The target is the extradiol ring-cleavage dioxygenase LigAB LigA subunit domain-containing protein from Alphaproteobacteria.

Target sequence: MSKLLEFMTKLGEDSAFRDSYVADPDGVMKNFGLTDAECKMIRTADVEGIKKTLGVEHVYLNVHVPPHGNDEIK

Starting antibody Fv, with heavy (HC) and light (LC) chains each numbered sequentially: VH: QVQLVQSGAEVKKPGASVKVSCKASGYTLSIGSFNWVRQAPGQGLEWMGNINELLRVTNYNEKFKNRVTMTRDTSTSTVYMELSSLRSEDTAVYYCARDYNLAFAYWGQGTLVTVSS VL: DIVMTQSPDSLAVSLGERATINCKSSQSLYDSGLKENILTWYQQKPGQPPKLLIYWASTRASGVPDRFSGSGSGTDFTLTISSLQAEDVAVYYCQNYINGRATFGGGTKVEIK

Modelled complex:
Amino acid sequence: MSKLLEFMTKLGEDSAFRDSYVADPDGVMKNFGLTDAECKMIRTADVEGIKKTLGVEHVYLNVHVPPHGNDEIK
Amino acid sequence: QVQLVQSGAEVKKPGASVKVSCKASGYTLSIGSFNWVRQAPGQGLEWMGNINELLRVTNYNEKFKNRVTMTRDTSTSTVYMELSSLRSEDTAVYYCARDYNLAFAYWGQGTLVTVSS
Amino acid sequence: DIVMTQSPDSLAVSLGERATINCKSSQSLYDSGLKENILTWYQQKPGQPPKLLIYWASTRASGVPDRFSGSGSGTDFTLTISSLQAEDVAVYYCQNYINGRATFGGGTKVEIK
């Protein structure tokens, strides 16, 4: 499993990890072991680059997003 | 190709609320943010706030913080902006926009909201 | 909040001549992680949403003609239209997007003289 996939999965599933990412995106990505290219794709919301790198279309919708948008958002 | 389609024009009385929708198509990954920008007649662009689905975060312009709520429905790829306690100066075109490269690369067509007595 | 100041408010330029629009921010727009200045230029024609022209201060968006160029760094930025065409009549906005928050400049209306 790629580091990028693990990172995106953890962002979707772990609220403490999301909070740490929001506070220090570059530091959290570096400590997680993402490459410079992977960090750039996340920072720039390069959805097509991420899909191509992972070879998947919908991975994060299936893992991280509930069927209804009524989740708490801060 | 990302497309953002907004709900239709609205006419409201002062004190009412309005909820504008923005449906995204061609975009299935929740990374990045949906932004709301308004433009009063003859005026410039004013950022109202954004919502990031993956990070579960909203940021609001302090000017609107007490009157604006941004939400989403991931099953329909739709985001919403609700503005309450409307005043005549809230008459504007309301745009949604999606970021890429830290720029608003994709824009909805705009929703005119008219607030009049 | 970062203040974005555009100048001039309006500009009349003859066809084929150079138009120059300035944008100044109250804080540096340099992002050390991306090594880019997070300054964006938009074009807006009447009745239309804004259109992305330039991002990261100097990178042209796809489909934007070569006559549009952006320059500057830190707090001082410039949009240049090297040879104004009729279809370039519009309002131009600069924007920052720092720490998840955005601010637009006041806009510059470009007209044909």

All structures and binding outcomes here are computed predictions, not measurements.

## Round 1: HC 51 and 57

In CDR-H2 we change I to W at position 51 and V to T at position 57. HC I51 rests against target I73, while HC V57 grazes target V22, I73 and K74.

Benchmarked against the starting design, our template, the variant ranks lower for predicted binding. Neither new residue holds a steady contact, and packing on target R18, I50 and V65 suffers too. Tryptophan may be too bulky here.

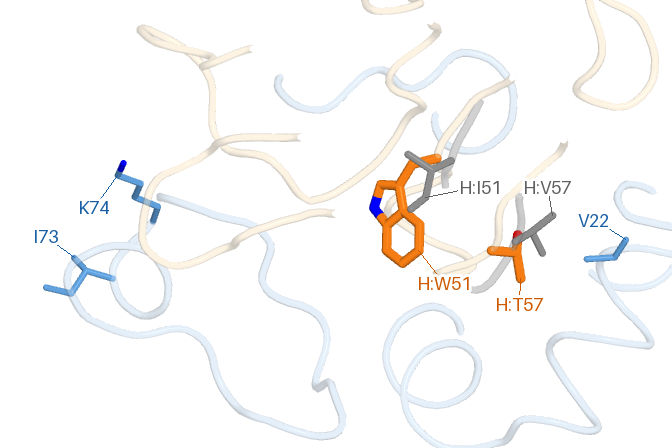
HC I to W at position 51 and V to T at position 57, old side chains gray and new orange, with target V22, I73 and K74 in blue. Dashes in these pictures mark polar contacts in a single prediction; the text follows the consensus of the predictions, so the two can differ.

## Round 2: HC 30, 54 and 100

The HC edits are S to T at position 30, L to F at position 54 and Y to G at position 100, one per CDR. The old residues respectively brush target V65, meet L11, and cover A45 and D46.

Provided these edits are present, the binder's predicted hold loosens greatly. HC F54 adds target M8 and V63, but HC G100 only skims target T44. Losing the tyrosine ring plausibly outweighs the gain.

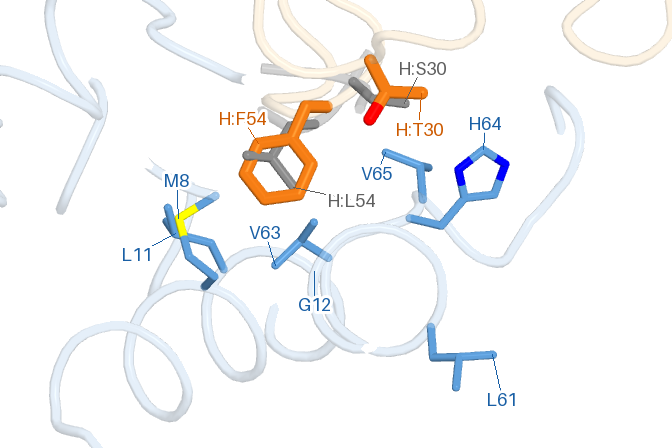
HC L to F at position 54 and S to T at position 30, with target M8, L11, V63 and V65.

## Round 3: HC 30, 99 and 101

The HC takes S to E at position 30 and, in CDR-H3, D to S at position 99 and N to S at position 101. The first two sites lightly touch target V65 and A45, respectively; HC N101 shares a backbone hydrogen bond with target T44.

These edits severely compromise predicted affinity. No reliable pose emerges, so contacts cannot explain why.

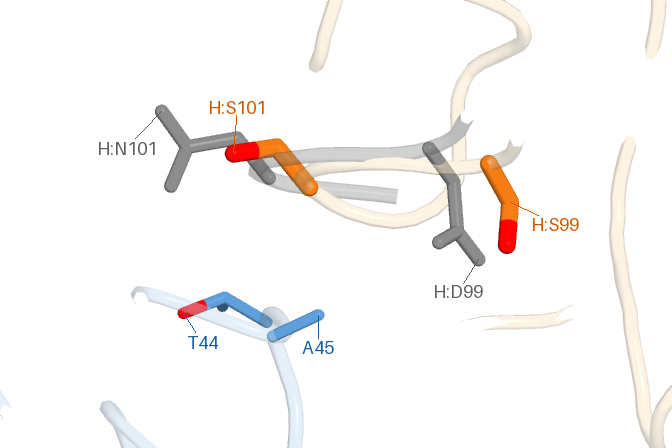
HC N to S at position 101 and D to S at position 99, with target T44 and A45.

## Round 4: HC 51 and LC 34

HC I51 contacts target I73, and LC L34, in CDR-L1, leans on target R43.

We try I to V at HC position 51 and L to Y at LC position 34; binding drops sharply, per model. The binder's placement is uncertain. Valine may be too short to reach its partner, or tyrosine too large to fit.

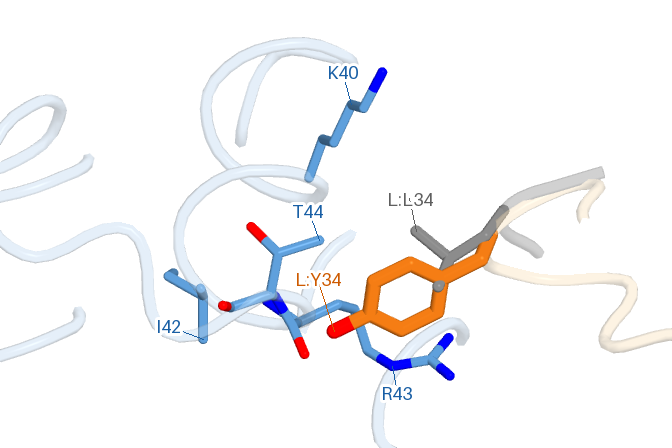
LC L to Y at position 34, overlaid on the template's pose, with target K40, R43 and T44.

## Round 5: HC 31, 53 and 102

The HC edits are I to S at position 31, E to L at position 53 and L to I at position 102. HC I31 nestles among target M8, A45 and I50, HC E53 meets target V65, and HC L102 grazes target R43 and T44.

Should these edits be made, recognition is expected to deteriorate badly. No dependable complex is predicted. Small, polar serine probably leaves a hydrophobic patch unfilled.

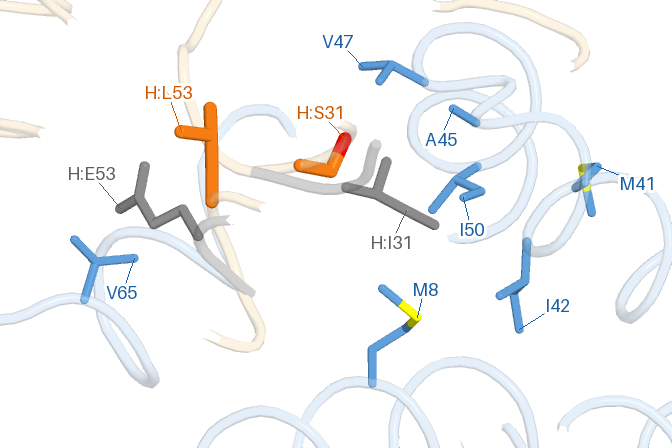
HC I to S at position 31 and E to L at position 53, on the template's pose, with target M8, A45, I50 and V65.

## Round 6: HC 31, 54 and 102

Now the HC takes I to W at position 31, L to M at position 54 and L to Y at position 102. These sites respectively face that same patch, contact target L11, and brush target R43 and T44.

Against the template, the variant ranks far lower for predicted binding, with no settled pose. Tryptophan may overfill the patch, though no edit is tested alone.

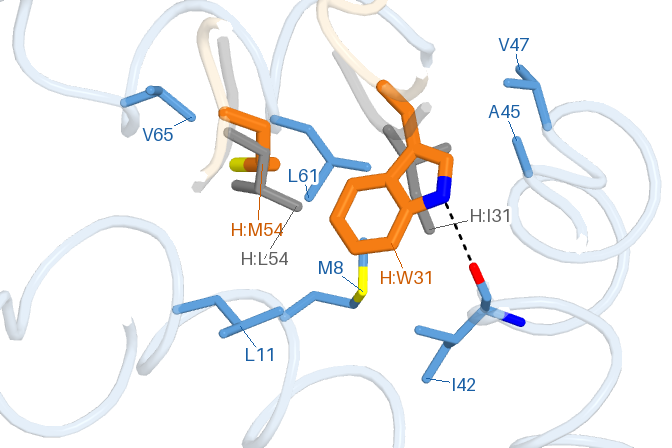
HC I to W at position 31 and L to M at position 54, with target M8, L11 and A45.

## Round 7: HC 56 and 58

In CDR-H2 we change R to Y at position 56 and T to M at position 58. Both old residues pair backbones with target K74. HC R56 also hydrogen-bonds to the target backbone at G12 and H64 and lies against like-charged R18; HC T58 touches target I73.

With these edits present, the modelled grip loosens greatly. The geometry is unresolved, but neither replacement is likely to reproduce the original side-chain hydrogen bonds.

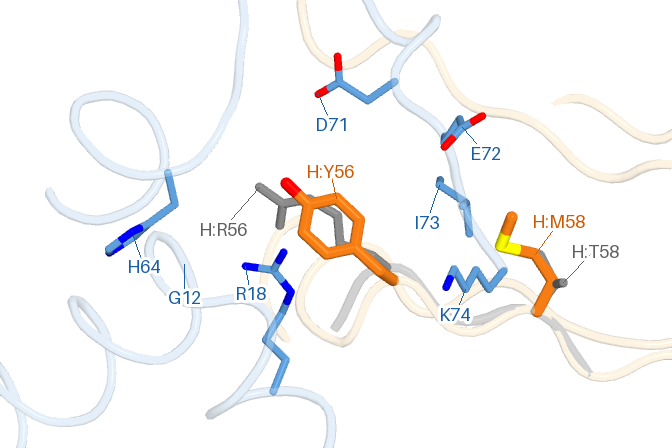
HC R to Y at position 56 and T to M at position 58, on the template's pose, with target G12, R18, H64 and K74.

## Round 8: HC 29 and 56, LC 31

The edits are L to A at HC position 29, R to K at HC position 56 and D to S at LC position 31. HC L29 covers target V47 and I50, HC R56 bonds to target backbone, and LC D31 forms a salt bridge with target R43.

The combination heavily compromises computed affinity and yields no trustworthy pose. Each edit could contribute: alanine offers less nonpolar surface, lysine fewer hydrogen-bond donors, and serine no charge.

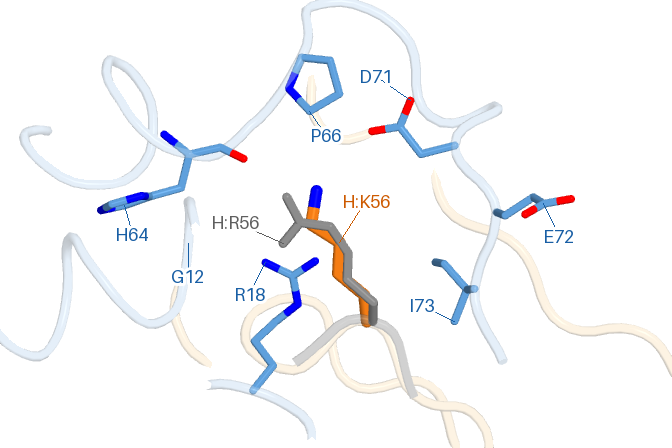
HC R to K at position 56, on the template's pose, with target G12, R18 and H64.

## Round 9: HC 58 and LC 100

HC T58 engages target I73 and K74, whereas LC G100, in CDR-L3, has no stable partner.

We try T to I at HC position 58 and G to N at LC position 100; modelled binding drops. HC I58 keeps target I73, but both it and HC R56 lose their hydrogen bonds to target K74. LC N100 stays unengaged. Threonine's hydroxyl probably helps align the two backbones.

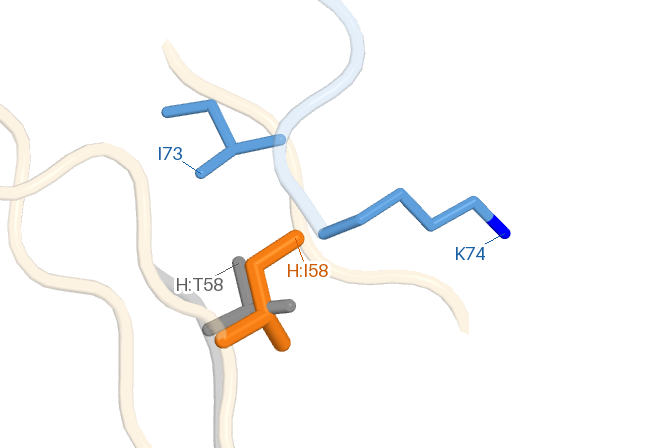
HC T to I at position 58, with target I73 and K74.

## Round 10: HC 30 and 57

The HC edits are S to P at position 30 and V to Q at position 57. The serine only skims target V65, and the valine target V22, I73 and K74.

Should both be made, predicted recognition improves, and this variant becomes the template. HC P30 packs against target V65 and P66, HC Q57 takes over target V22 from HC L55, and HC L29 gains target K51. Proline may stiffen CDR-H1 while adding nonpolar surface, and glutamine reaches farther than valine. Their contributions cannot be separated.

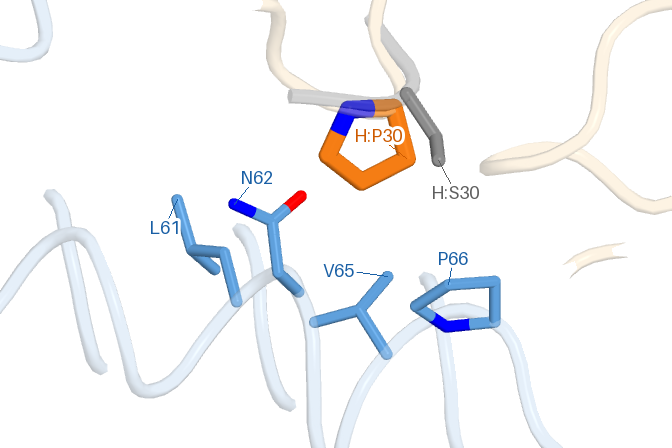
HC S to P at position 30, with target L61, N62, V65 and P66.

## Round 11: HC 28 and 55, LC 31

We change T to A at HC position 28, L to P at HC position 55 and D to N at LC position 31. HC T28 brushes target V47, K51 and N62, HC L55 sits on target L11 and Y21, and LC D31 pairs with target R43.

Compared with the new template, the variant ranks far lower for predicted binding and cannot be placed reliably. Proline may distort CDR-H2, and neutral asparagine cannot form the salt bridge.

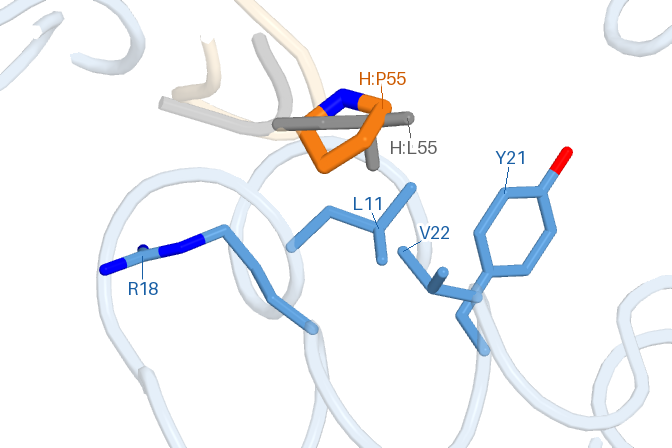
HC L to P at position 55, on the template's pose, with target L11, Y21 and V22.

## Round 12: HC 28 and 56

The HC takes T to S at position 28, a marginal contact, and R to A at position 56. In this template HC R56 bonds to target G12, lies against target R18 and P67, and bridges to target E72.

Provided both are present, the expected hold weakens drastically. No clear pose results, but losing arginine's reach and charge seems the likelier cause.

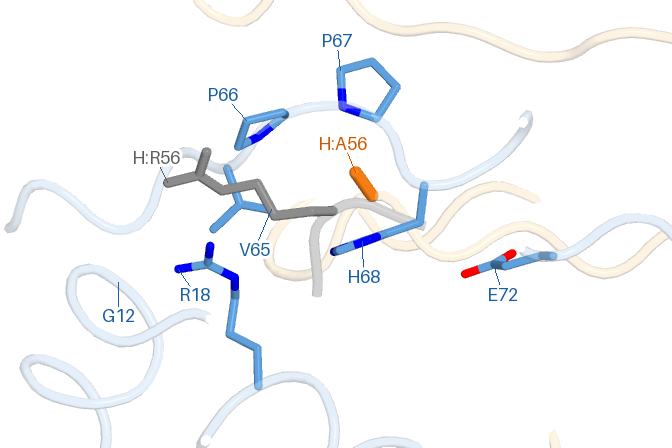
HC R to A at position 56, with target G12, R18, P67 and E72.

## Round 13: HC 27, 100 and 102

The HC edits are Y to R at position 27, Y to L at position 100 and L to I at position 102. The backbone of HC Y27 bonds to target K51, HC Y100 covers target A45 and D46, and HC L102 grazes target R43.

These edits greatly compromise predicted affinity, leaving the pose uncertain. Arginine might repel target K51, and leucine may substitute poorly for a flat ring.

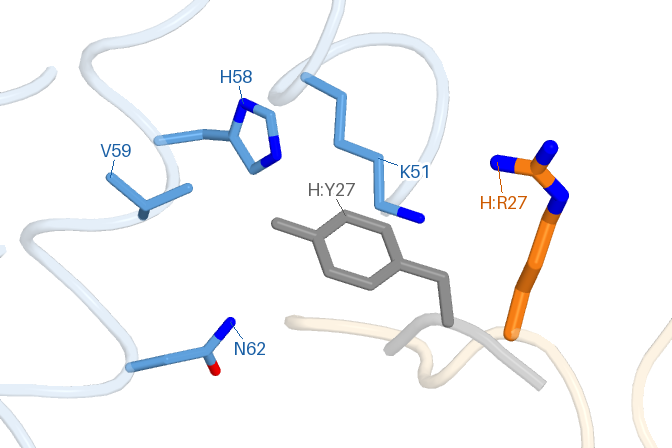
HC Y to R at position 27, on the template's pose, with target K51, H58 and N62.

## Round 14: HC 30 and LC 31

HC P30 rests on target V65 and P66. LC D31 pairs with target R43 but also lies near like-charged target D26.

We try P to I at HC position 30 and D to Y at LC position 31; binding falls steeply, per model. Without a credible pose, we can only suspect lost loop rigidity and the missing salt bridge.

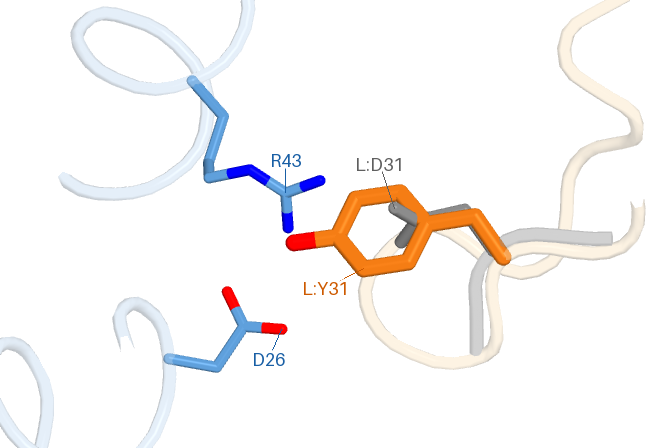
LC D to Y at position 31, on the template's pose, with target D26 and R43.

## Round 15: HC 27, 54 and 105

The HC takes Y to Q at position 27, L to M at position 54 and A to Q at position 105. HC Y27 bonds to target K51, HC L54 touches target L11 and V65, and HC A105 has no lasting contact.

Should these edits be made, recognition is predicted to improve, so they join the template. HC Q27 merely brushes target V47, E48 and K51, HC M54 keeps leucine's partners, and HC Q105 remains unengaged. Elsewhere, HC R56 gains target P66 and framework HC T74 pairs backbones with target P67, while HC I31 loses target M8 and I50.

The binder may be seated differently, but the contacts do not clearly explain the gain. Methionine's presence here suggests that round 6 suffered from its other edits.

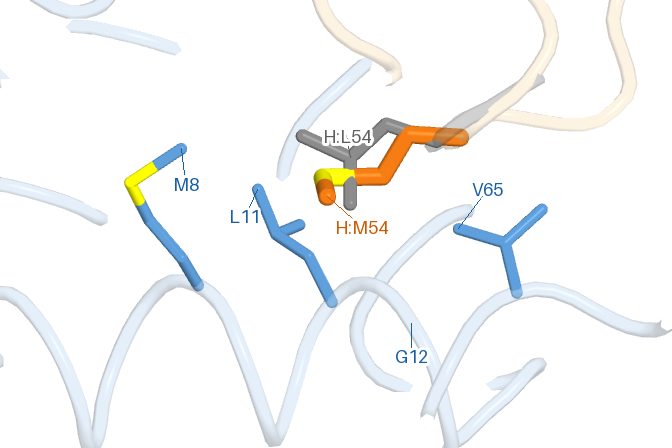
HC L to M at position 54, with target M8, L11, G12 and V65.

## Round 16: HC 55, 56 and 102

The HC edits are L to Y at position 55, R to E at position 56 and L to A at position 102. HC L55 contacts target L11 and Y21, and HC L102 skims target R43. HC R56 engages target G12, R18, P66 and K74, and now bridges to target D71.

Benchmarked against the template, the variant ranks far lower for predicted binding, with no convincing pose. Glutamate might complement target R18, but it probably repels target D71 and cannot donate arginine's hydrogen bonds.

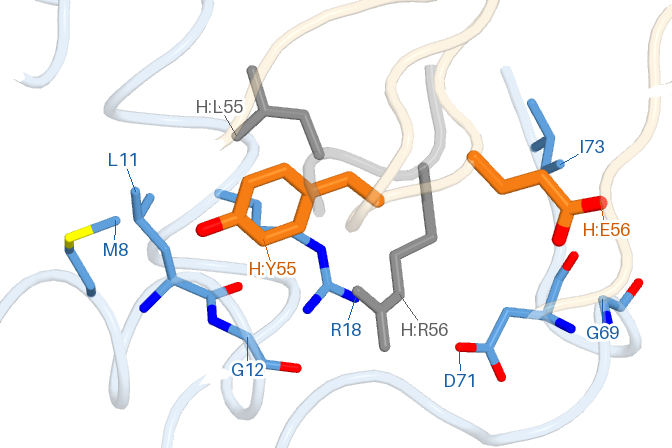
HC R to E at position 56 and L to Y at position 55, on the template's pose, with target L11, G12, R18 and D71.

## What the predictions favor

The best design comes from round 15 and ranks far above the start for predicted binding. It carries HC P30 and Q57 from round 10, plus HC Q27, M54 and Q105.

Final sequence: VH: QVQLVQSGAEVKKPGASVKVSCKASGQTLPIGSFNWVRQAPGQGLEWMGNINEMLRQTNYNEKFKNRVTMTRDTSTSTVYMELSSLRSEDTAVYYCARDYNLAFQYWGQGTLVTVSS VL: DIVMTQSPDSLAVSLGERATINCKSSQSLYDSGLKENILTWYQQKPGQPPKLLIYWASTRASGVPDRFSGSGSGTDFTLTISSLQAEDVAVYYCQNYINGRATFGGGTKVEIK

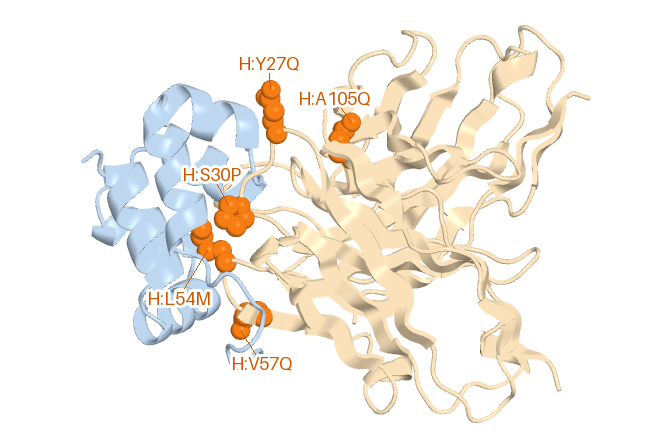
The final complex, target pale blue and binder pale orange, with side chains that differ from the start as orange spheres.

The predictions favor moderately sized hydrophobic side chains: HC L29 and I31 around target V47, HC P30 and M54 on target V65, HC L55 on target L11 and Y21, and HC I51 on target I73. Longer HC Q57 reaches target V22, and aromatic HC Y100 covers target D46.

Among polar residues, they favor HC R56 for target G12 and D71, HC T58 for the backbone of target K74, and acidic LC D31 for target R43. HC N101 and LC W56 hold target T44, while framework HC R72 and T74 engage target D71 and P67, respectively; the last three binder positions are untested.

They disfavor replacing HC R56, neutralizing LC D31, removing the hydroxyl of HC T58 or the ring of HC Y100, and resizing HC I31 or I51. Because every round combines edits, each preference remains an inference.